Student: What surface does this nanobody cover? Its target is a cyclophilin-like domain-containing protein from Pseudomonadota.

Target sequence: MSNKSTAPARIRLSFDGKQAVVELSDNPASRDFVSMLPLTLNFRDYNGVEKVAYPPRKLSTTGAPFGLTPSVGDFALYAPWGNLVAYYRGFRHSNDLLHLGRFTSGIEELSKMEGEFSVRIEAVQ

Starting nanobody: EVQVVESGGGLVQPGGSLRLSCAASGFTSSSSIGDIAWYRQAPGNQHERVAIIAPDGRTNYRDSVKGRFTISRDNAKNTGYLQMNSLKSEDTAVYYCATNDAERGVISSILPYWGQGTQVTVSS

Predicted structure:
Amino acid sequence: MSNKSTAPARIRLSFDGKQAVVELSDNPASRDFVSMLPLTLNFRDYNGVEKVAYPPRKLSTTGAPFGLTPSVGDFALYAPWGNLVAYYRGFRHSNDLLHLGRFTSGIEELSKMEGEFSVRIEAVQ
Amino acid sequence: EVQVVESGGGLVQPGGSLRLSCAASGFTSSSSIGDIAWYRQAPGNQHERVAIIAPDGRTNYRDSVKGRFTISRDNAKNTGYLQMNSLKSEDTAVYYCATNDAERGVISSILPYWGQGTQVTVSS
């Protein structure tokens, strides 16, 4: 019997000697994101609310559930431009956001990073 | 402080057209208008994004308006436009322009600067 796991993956973000962990939602976009890993992406702060990064290609969103009222620790895709978002403050509801997962640790350390910085992202077993 | 002002709303018959304008001002010398989006809200509903245009001209439309609405921009004037054709009663709403800063090429899901809205009413 072949036992392939379809459970949502965890990912680790490594930056400036620090780490954060995200537990991914089980949906087509989060699975597509895992399929690209490992990655190194440049993250940057926007407006004191979120960290943003641009993946190397747009994620597939076919069949994925849109709509999110962001809260601290949400990891999401912004569909119009295809960027990733890590929220460290809440923000108003948007039907253009697709929830990819939640930080289980390290969002506070990520939130303190200044300017543009590199993040290594890899799947965690 | 960045200010956003919408204009061009009004009352129109079904099948008619309106052109909305979004004028933004108050950017610093090191920034300019970033993404320009049009949202709409009917009473009792959440805001919904109708169209968005990036500084480089990329666009994204809500499915229900594709082929009827065209978003455009004039970067030299920090102004955006929404041409609305073949209007339907379900397009009745207050239309808001929302923008962000184009600082340092950052792409963001956040549009912090909103106007007060312009009413569009499609009624026979």

Tutor: It covers an aromatic-rich patch, with target Tyr46, Tyr78, Tyr87 and acidic Glu50 on strands, and Pro80, Trp81 and Phe91 in loops. Numbering runs sequentially along each chain, without an antibody scheme. All structures and binding outcomes here are computed predictions, not assay results.

Student: With the start as our template, what does p.Ile52Tyr + p.Ser109Trp do?

Tutor: Predicted affinity falls sharply. In the template, CDR2 Ile52 rests against target Trp81, while CDR3 Ser109 hydrogen-bonds to target Glu50 and Tyr87. The bulky rings may not fit, but this design has no reliable pose to inspect.

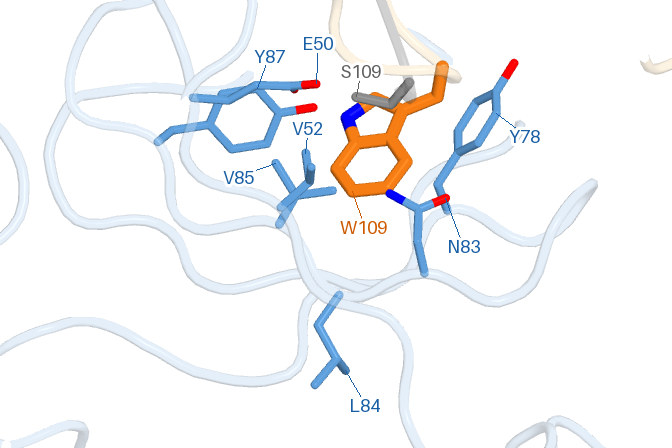
The p.Ser109Trp swap is overlaid on the template pose near target Glu50, Tyr78 and Tyr87, with the old side chain gray, the new orange and target residues blue. The close-ups each come from a single predicted structure, whose polar contacts are dashed; the text counts only contacts that most of the models share.

Student: What about p.Asp101Glu + p.Ser108Gly in CDR3?

Tutor: The calculation strongly favors this design, which becomes the template. Binder Glu101 keeps the backbone hydrogen bond to target Tyr46. Binder Gly108 gives up serine's packing on that ring and its bond to target Glu50. Lost contacts hardly explain a gain; perhaps glycine lets the loop settle more comfortably, though either swap could be responsible.

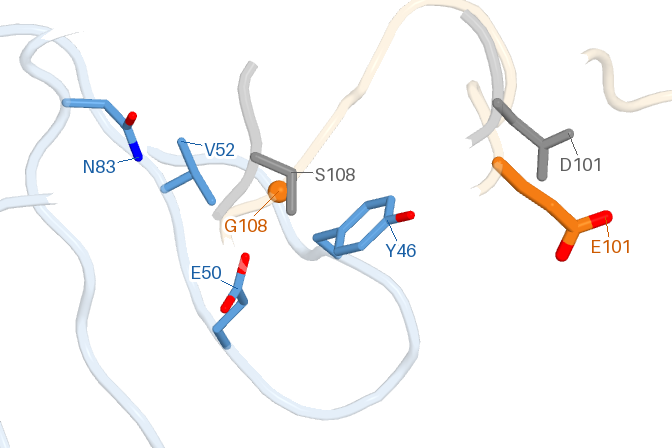
The swaps p.Asp101Glu + p.Ser108Gly appear with target Tyr46, Glu50 and Val52.

Student: And p.Asn60His + p.Ile110Ser?

Tutor: That is expected to hurt badly. CDR2 position 60 touches target Pro80 either way. In CDR3, Ser110 gains hydrogen bonds to target Glu50 but loses isoleucine's contacts with target Asn47 and Val49. Polar bonds, which compete with water, may not repay the lost packing.

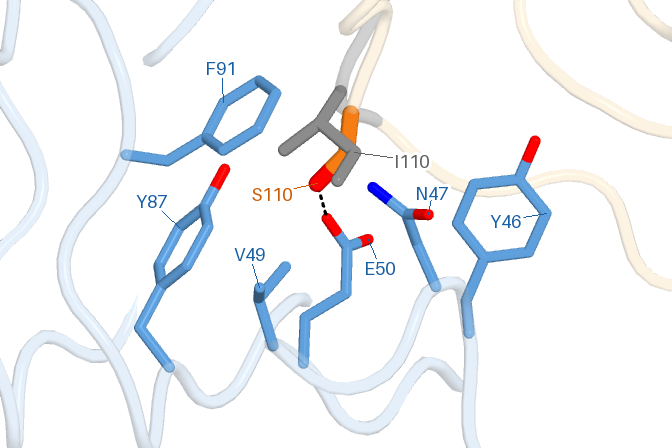
The p.Ile110Ser swap is shown among target Asn47, Val49, Glu50 and Phe91.

Student: How does p.Arg58His + p.Val106Leu fare?

Tutor: It underperforms severely in silico. The template sets CDR2 Arg58 against target Trp81, and CDR3 Val106 against target Arg44 and Tyr46. Both swaps reshape packing side chains, but without a dependable pose the cause stays open.

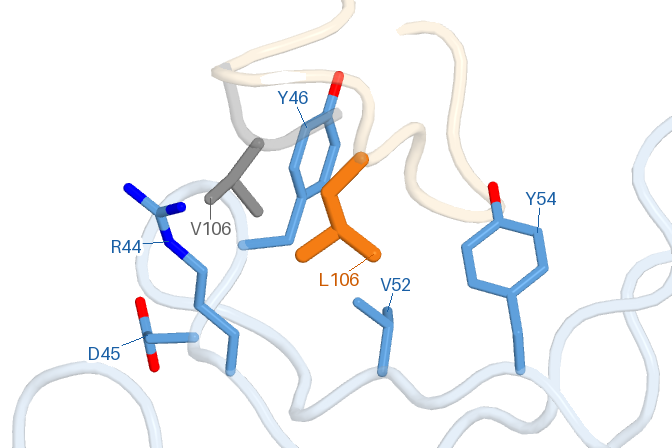
Target Arg44, Tyr46 and Val52 are drawn around p.Val106Leu.

Student: What happens with p.Ile110His + p.Leu111Phe?

Tutor: Predicted affinity rises, and both CDR3 swaps join the template. Binder His110 keeps contact with target Val49 and Phe91, dropping the packing on target Tyr46 and Asn47. Binder Phe111 only grazes target Tyr78, while binder Glu103 gains a hydrogen bond to the target's Asn47 backbone. Histidine's ring may suit its aromatic neighbor, but neither swap is isolated.

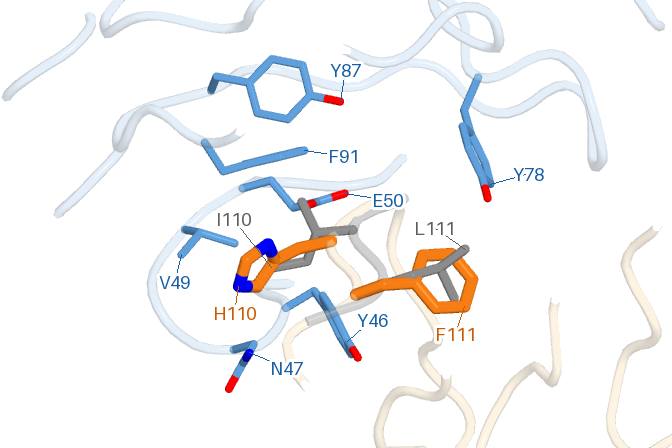
The swaps p.Ile110His + p.Leu111Phe appear beside target Val49, Tyr78 and Phe91.

Student: What of p.Gly108Ser + p.His110Ser?

Tutor: The predicted effect is strongly negative. Both serines hydrogen-bond to target Glu50, yet binder position 110 leaves target Val49, binder Val106 leaves target Tyr46, and binder Glu103 loses its bond. Again, added hydroxyls seem a poor exchange for packing.

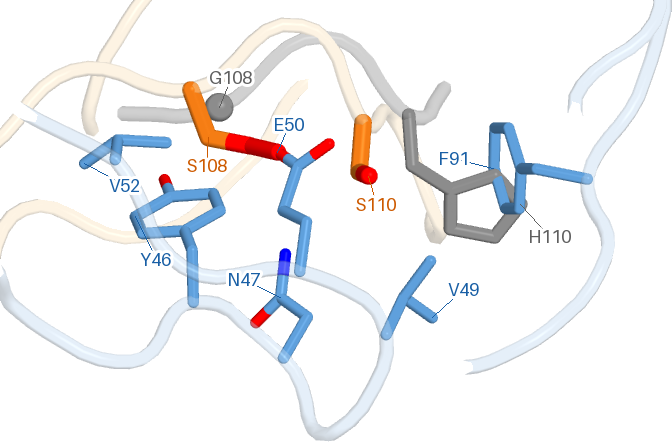
Target Tyr46, Val49, Glu50 and Phe91 accompany p.Gly108Ser + p.His110Ser.

Student: And p.Gly108Ser + p.Phe111Leu?

Tutor: It is heavily disfavored by the calculation. Binder Ser108 regains target Tyr46 and Glu50, and binder position 111 stays peripheral, but CDR1 Asp35 loses its hydrogen bond to target Trp81. Both designs restoring Ser108 suffer, suggesting that glycine's smallness or flexibility matters more than serine's contacts.

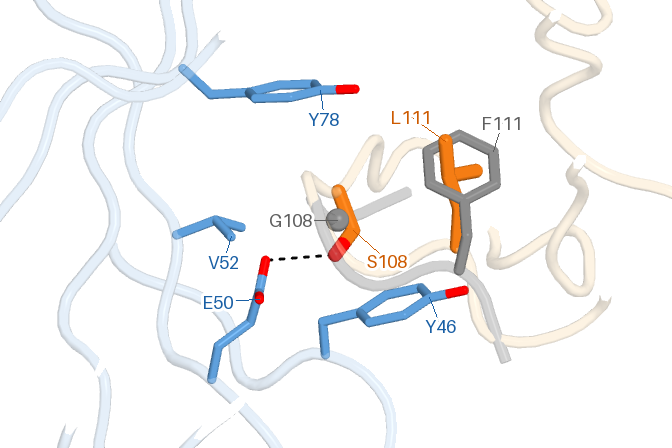
The swaps p.Gly108Ser + p.Phe111Leu are shown with target Tyr46, Glu50 and Tyr78.

Student: How about p.Arg58Tyr + p.Phe111Arg?

Tutor: Predicted affinity falls steeply, and no trustworthy pose emerges. One swap replaces the flexible arginine against target Trp81 with a rigid ring; the other puts charge near target Tyr78. Either could be disruptive.

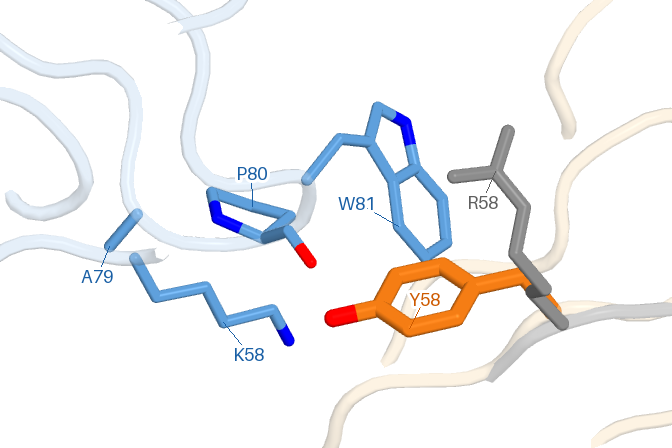
The p.Arg58Tyr swap is overlaid on the template pose near target Pro80 and Trp81.

Student: What does p.Arg58Leu + p.Ile107Val give?

Tutor: A large negative predicted effect. Binder Leu58 still meets target Trp81, and CDR3 position 107 still only brushes target Tyr46. Binder Ile52 loses contact with target Pro80, but these modest changes leave the size of the drop unexplained.

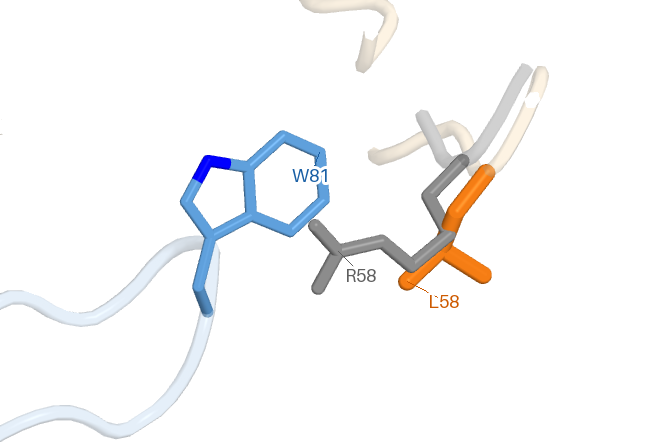
The p.Arg58Leu swap is drawn with target Trp81.

Student: And p.Glu101Pro + p.Glu103Leu?

Tutor: This CDR3 pair is expected to help, and the template takes both. Binder Pro101 keeps the backbone bond to target Tyr46 and adds packing against it. Binder Leu103 still touches that tyrosine and trades glutamate's hydrogen bond to target Asn47 for packing. A stiffer loop, better nonpolar coverage or both may contribute.

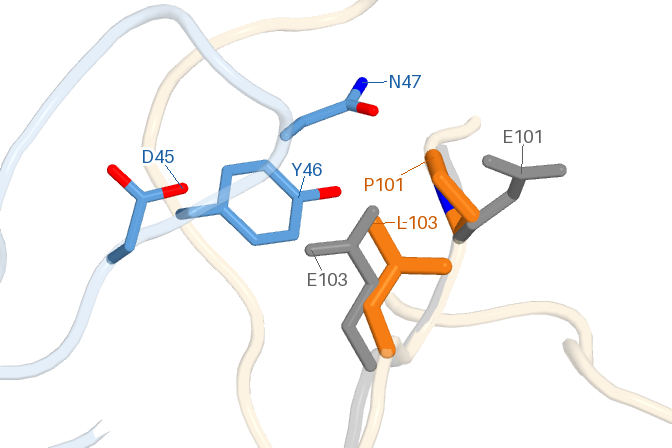
Target Asp45, Tyr46 and Asn47 are shown with p.Glu101Pro + p.Glu103Leu.

Student: Where does p.Asn100Leu + p.Leu103Gln land?

Tutor: It underperforms the template by far in silico. CDR3 Leu100 packs against target Tyr46, which asparagine only skims, and new backbone bonds form elsewhere. However, binder Gln103 loses target Asn47, and binder Pro101 loses both its bond and its packing with target Tyr46. The new contacts may displace more useful ones.

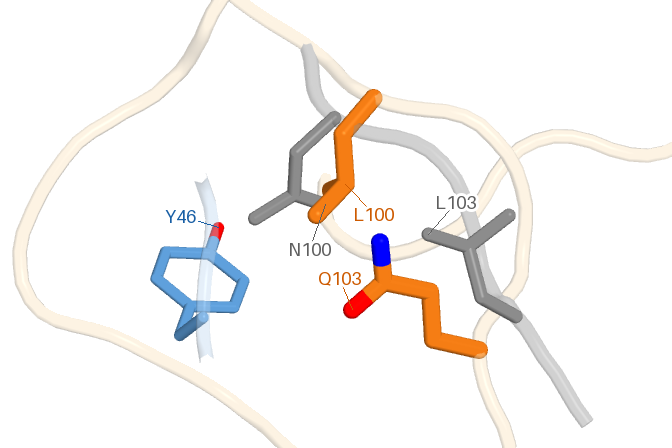
The swaps p.Asn100Leu + p.Leu103Gln appear by target Tyr46, with the template overlaid on the new pose.

Student: What about p.Arg58Ile + p.Thr59Trp in CDR2?

Tutor: The calculation strongly disfavors it. Binder Arg58's packing on target Trp81 disappears, neither new residue holds a stable contact, and the nanobody shifts. Binder Ser109 and His110 lose bonds to target Tyr87 and Glu50, respectively, so a CDR2 change appears to reach CDR3.

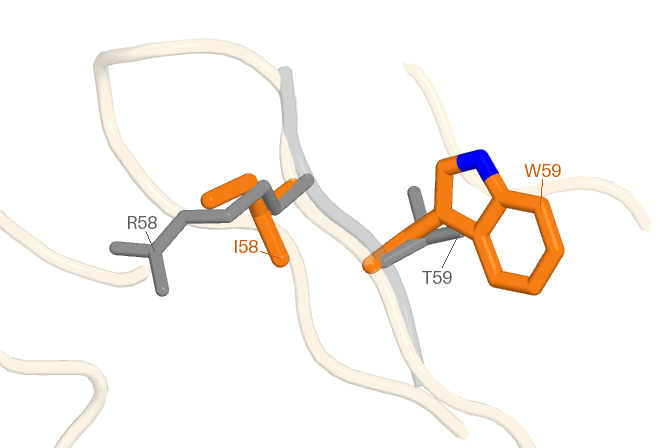
The swaps p.Arg58Ile + p.Thr59Trp are shown with the template overlaid on the new pose and no target residue near enough to draw.

Student: And p.Leu103Thr + p.Ser109Leu?

Tutor: Predicted affinity drops a long way, and the pose is uncertain. Threonine offers target Tyr46 and Asn47 less nonpolar surface. Leucine lacks the hydroxyl that binder Ser109 presents to target Glu50 and Tyr87, possibly leaving them without a partner.

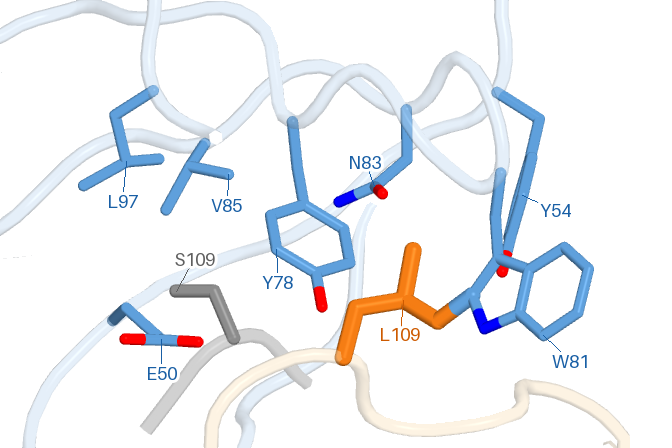
The p.Ser109Leu swap appears with target Glu50, Tyr78 and Trp81.

Student: How does p.Asp35Tyr + p.Asn100Asp compare?

Tutor: It is expected to hurt greatly. Tyrosine replaces the short CDR1 carboxylate that hydrogen-bonds to target Trp81, while aspartate adds charge near target Tyr46. Crowding or buried charge is plausible, but this design cannot be placed reliably.

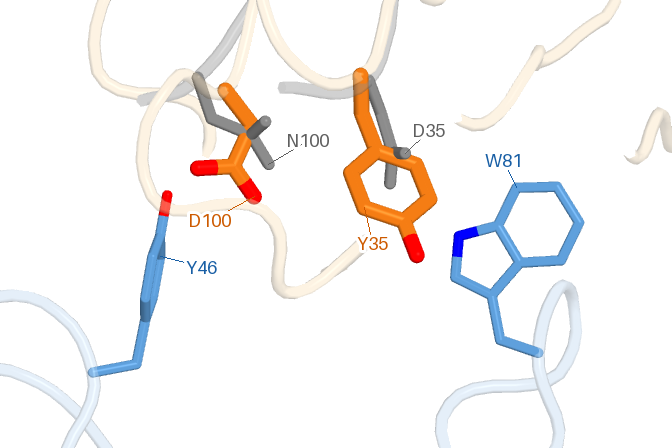
The swaps p.Asp35Tyr + p.Asn100Asp are overlaid on the template pose beside target Tyr46 and Trp81.

Student: What follows from p.Arg104Lys + p.Phe111Arg?

Tutor: The predicted effect is sharply negative, with no convincing pose. CDR3 Arg104 makes a backbone hydrogen bond to target Arg44, which lysine could in principle retain. Both designs carrying binder Arg111 fare poorly, so charge there is suspect, though never tested alone.

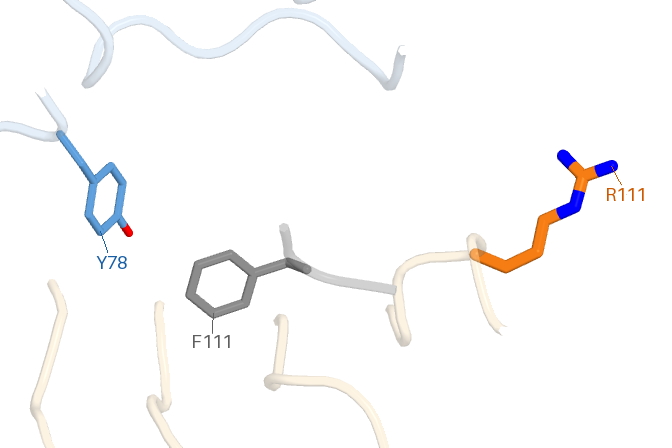
The p.Phe111Arg swap is overlaid on the template pose near target Tyr78.

Student: And p.Ala54Met + p.Ser109Leu?

Tutor: In silico it underperforms badly, and its placement is unresolved. Methionine may crowd target Trp81 where CDR2 Ala54 fits, and the binder again loses the hydroxyl serving target Glu50 and Tyr87. Every design replacing binder Ser109 lacks a reliable pose, suggesting that this site needs something small and polar.

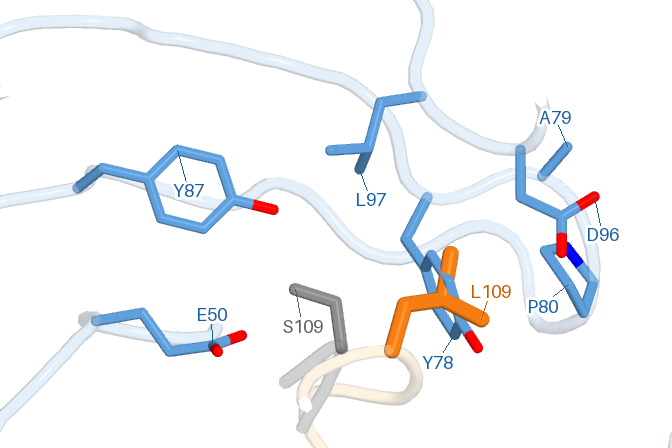
The p.Ser109Leu swap is overlaid on the template pose among target Glu50, Tyr78 and Tyr87.

Student: Which design ranks highest overall?

Tutor: The one carrying p.Asp101Pro + p.Glu103Leu + p.Ser108Gly + p.Ile110His + p.Leu111Phe. It far outperforms the start in silico, with a confidently modelled interface.

Its sequence: EVQVVESGGGLVQPGGSLRLSCAASGFTSSSSIGDIAWYRQAPGNQHERVAIIAPDGRTNYRDSVKGRFTISRDNAKNTGYLQMNSLKSEDTAVYYCATNPALRGVIGSHFPYWGQGTQVTVSS

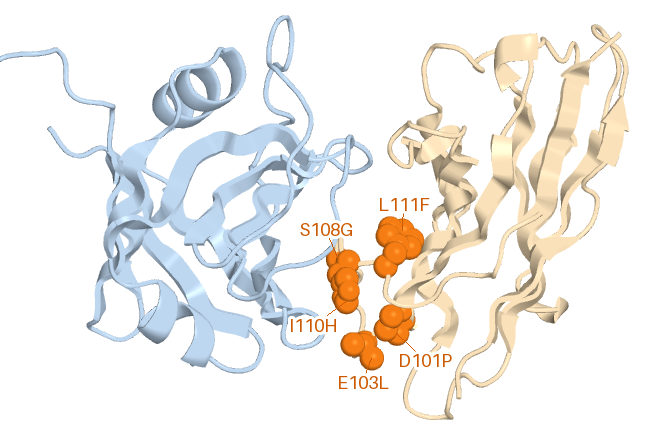
The whole final complex shows the target in pale blue and the binder in pale orange, with side chains that differ from the start as orange spheres.

Student: So what does this target want from a binder?

Tutor: The predictions favor surrounding target Trp81 with the binder's hydrogen-bonding Asp35, nonpolar Ile52, small Ala54 and long Arg58. They favor nonpolar cover for target Tyr46, from binder Pro101, Leu103 and Val106, with glycine at binder position 108. Binder Ser109 supplies a hydroxyl to target Glu50 and Tyr87, and binder His110 a ring against target Val49 and Phe91. Framework Arg49 adds a salt bridge to target Asp96, though no swap probes it.

Because the swaps come in pairs, individual preferences remain inferences. Still, the calculations argue against bulk at binder position 109, serine at 108 or 110, arginine at 111, replacing Arg58, and adding hydrogen bonds at the expense of existing packing.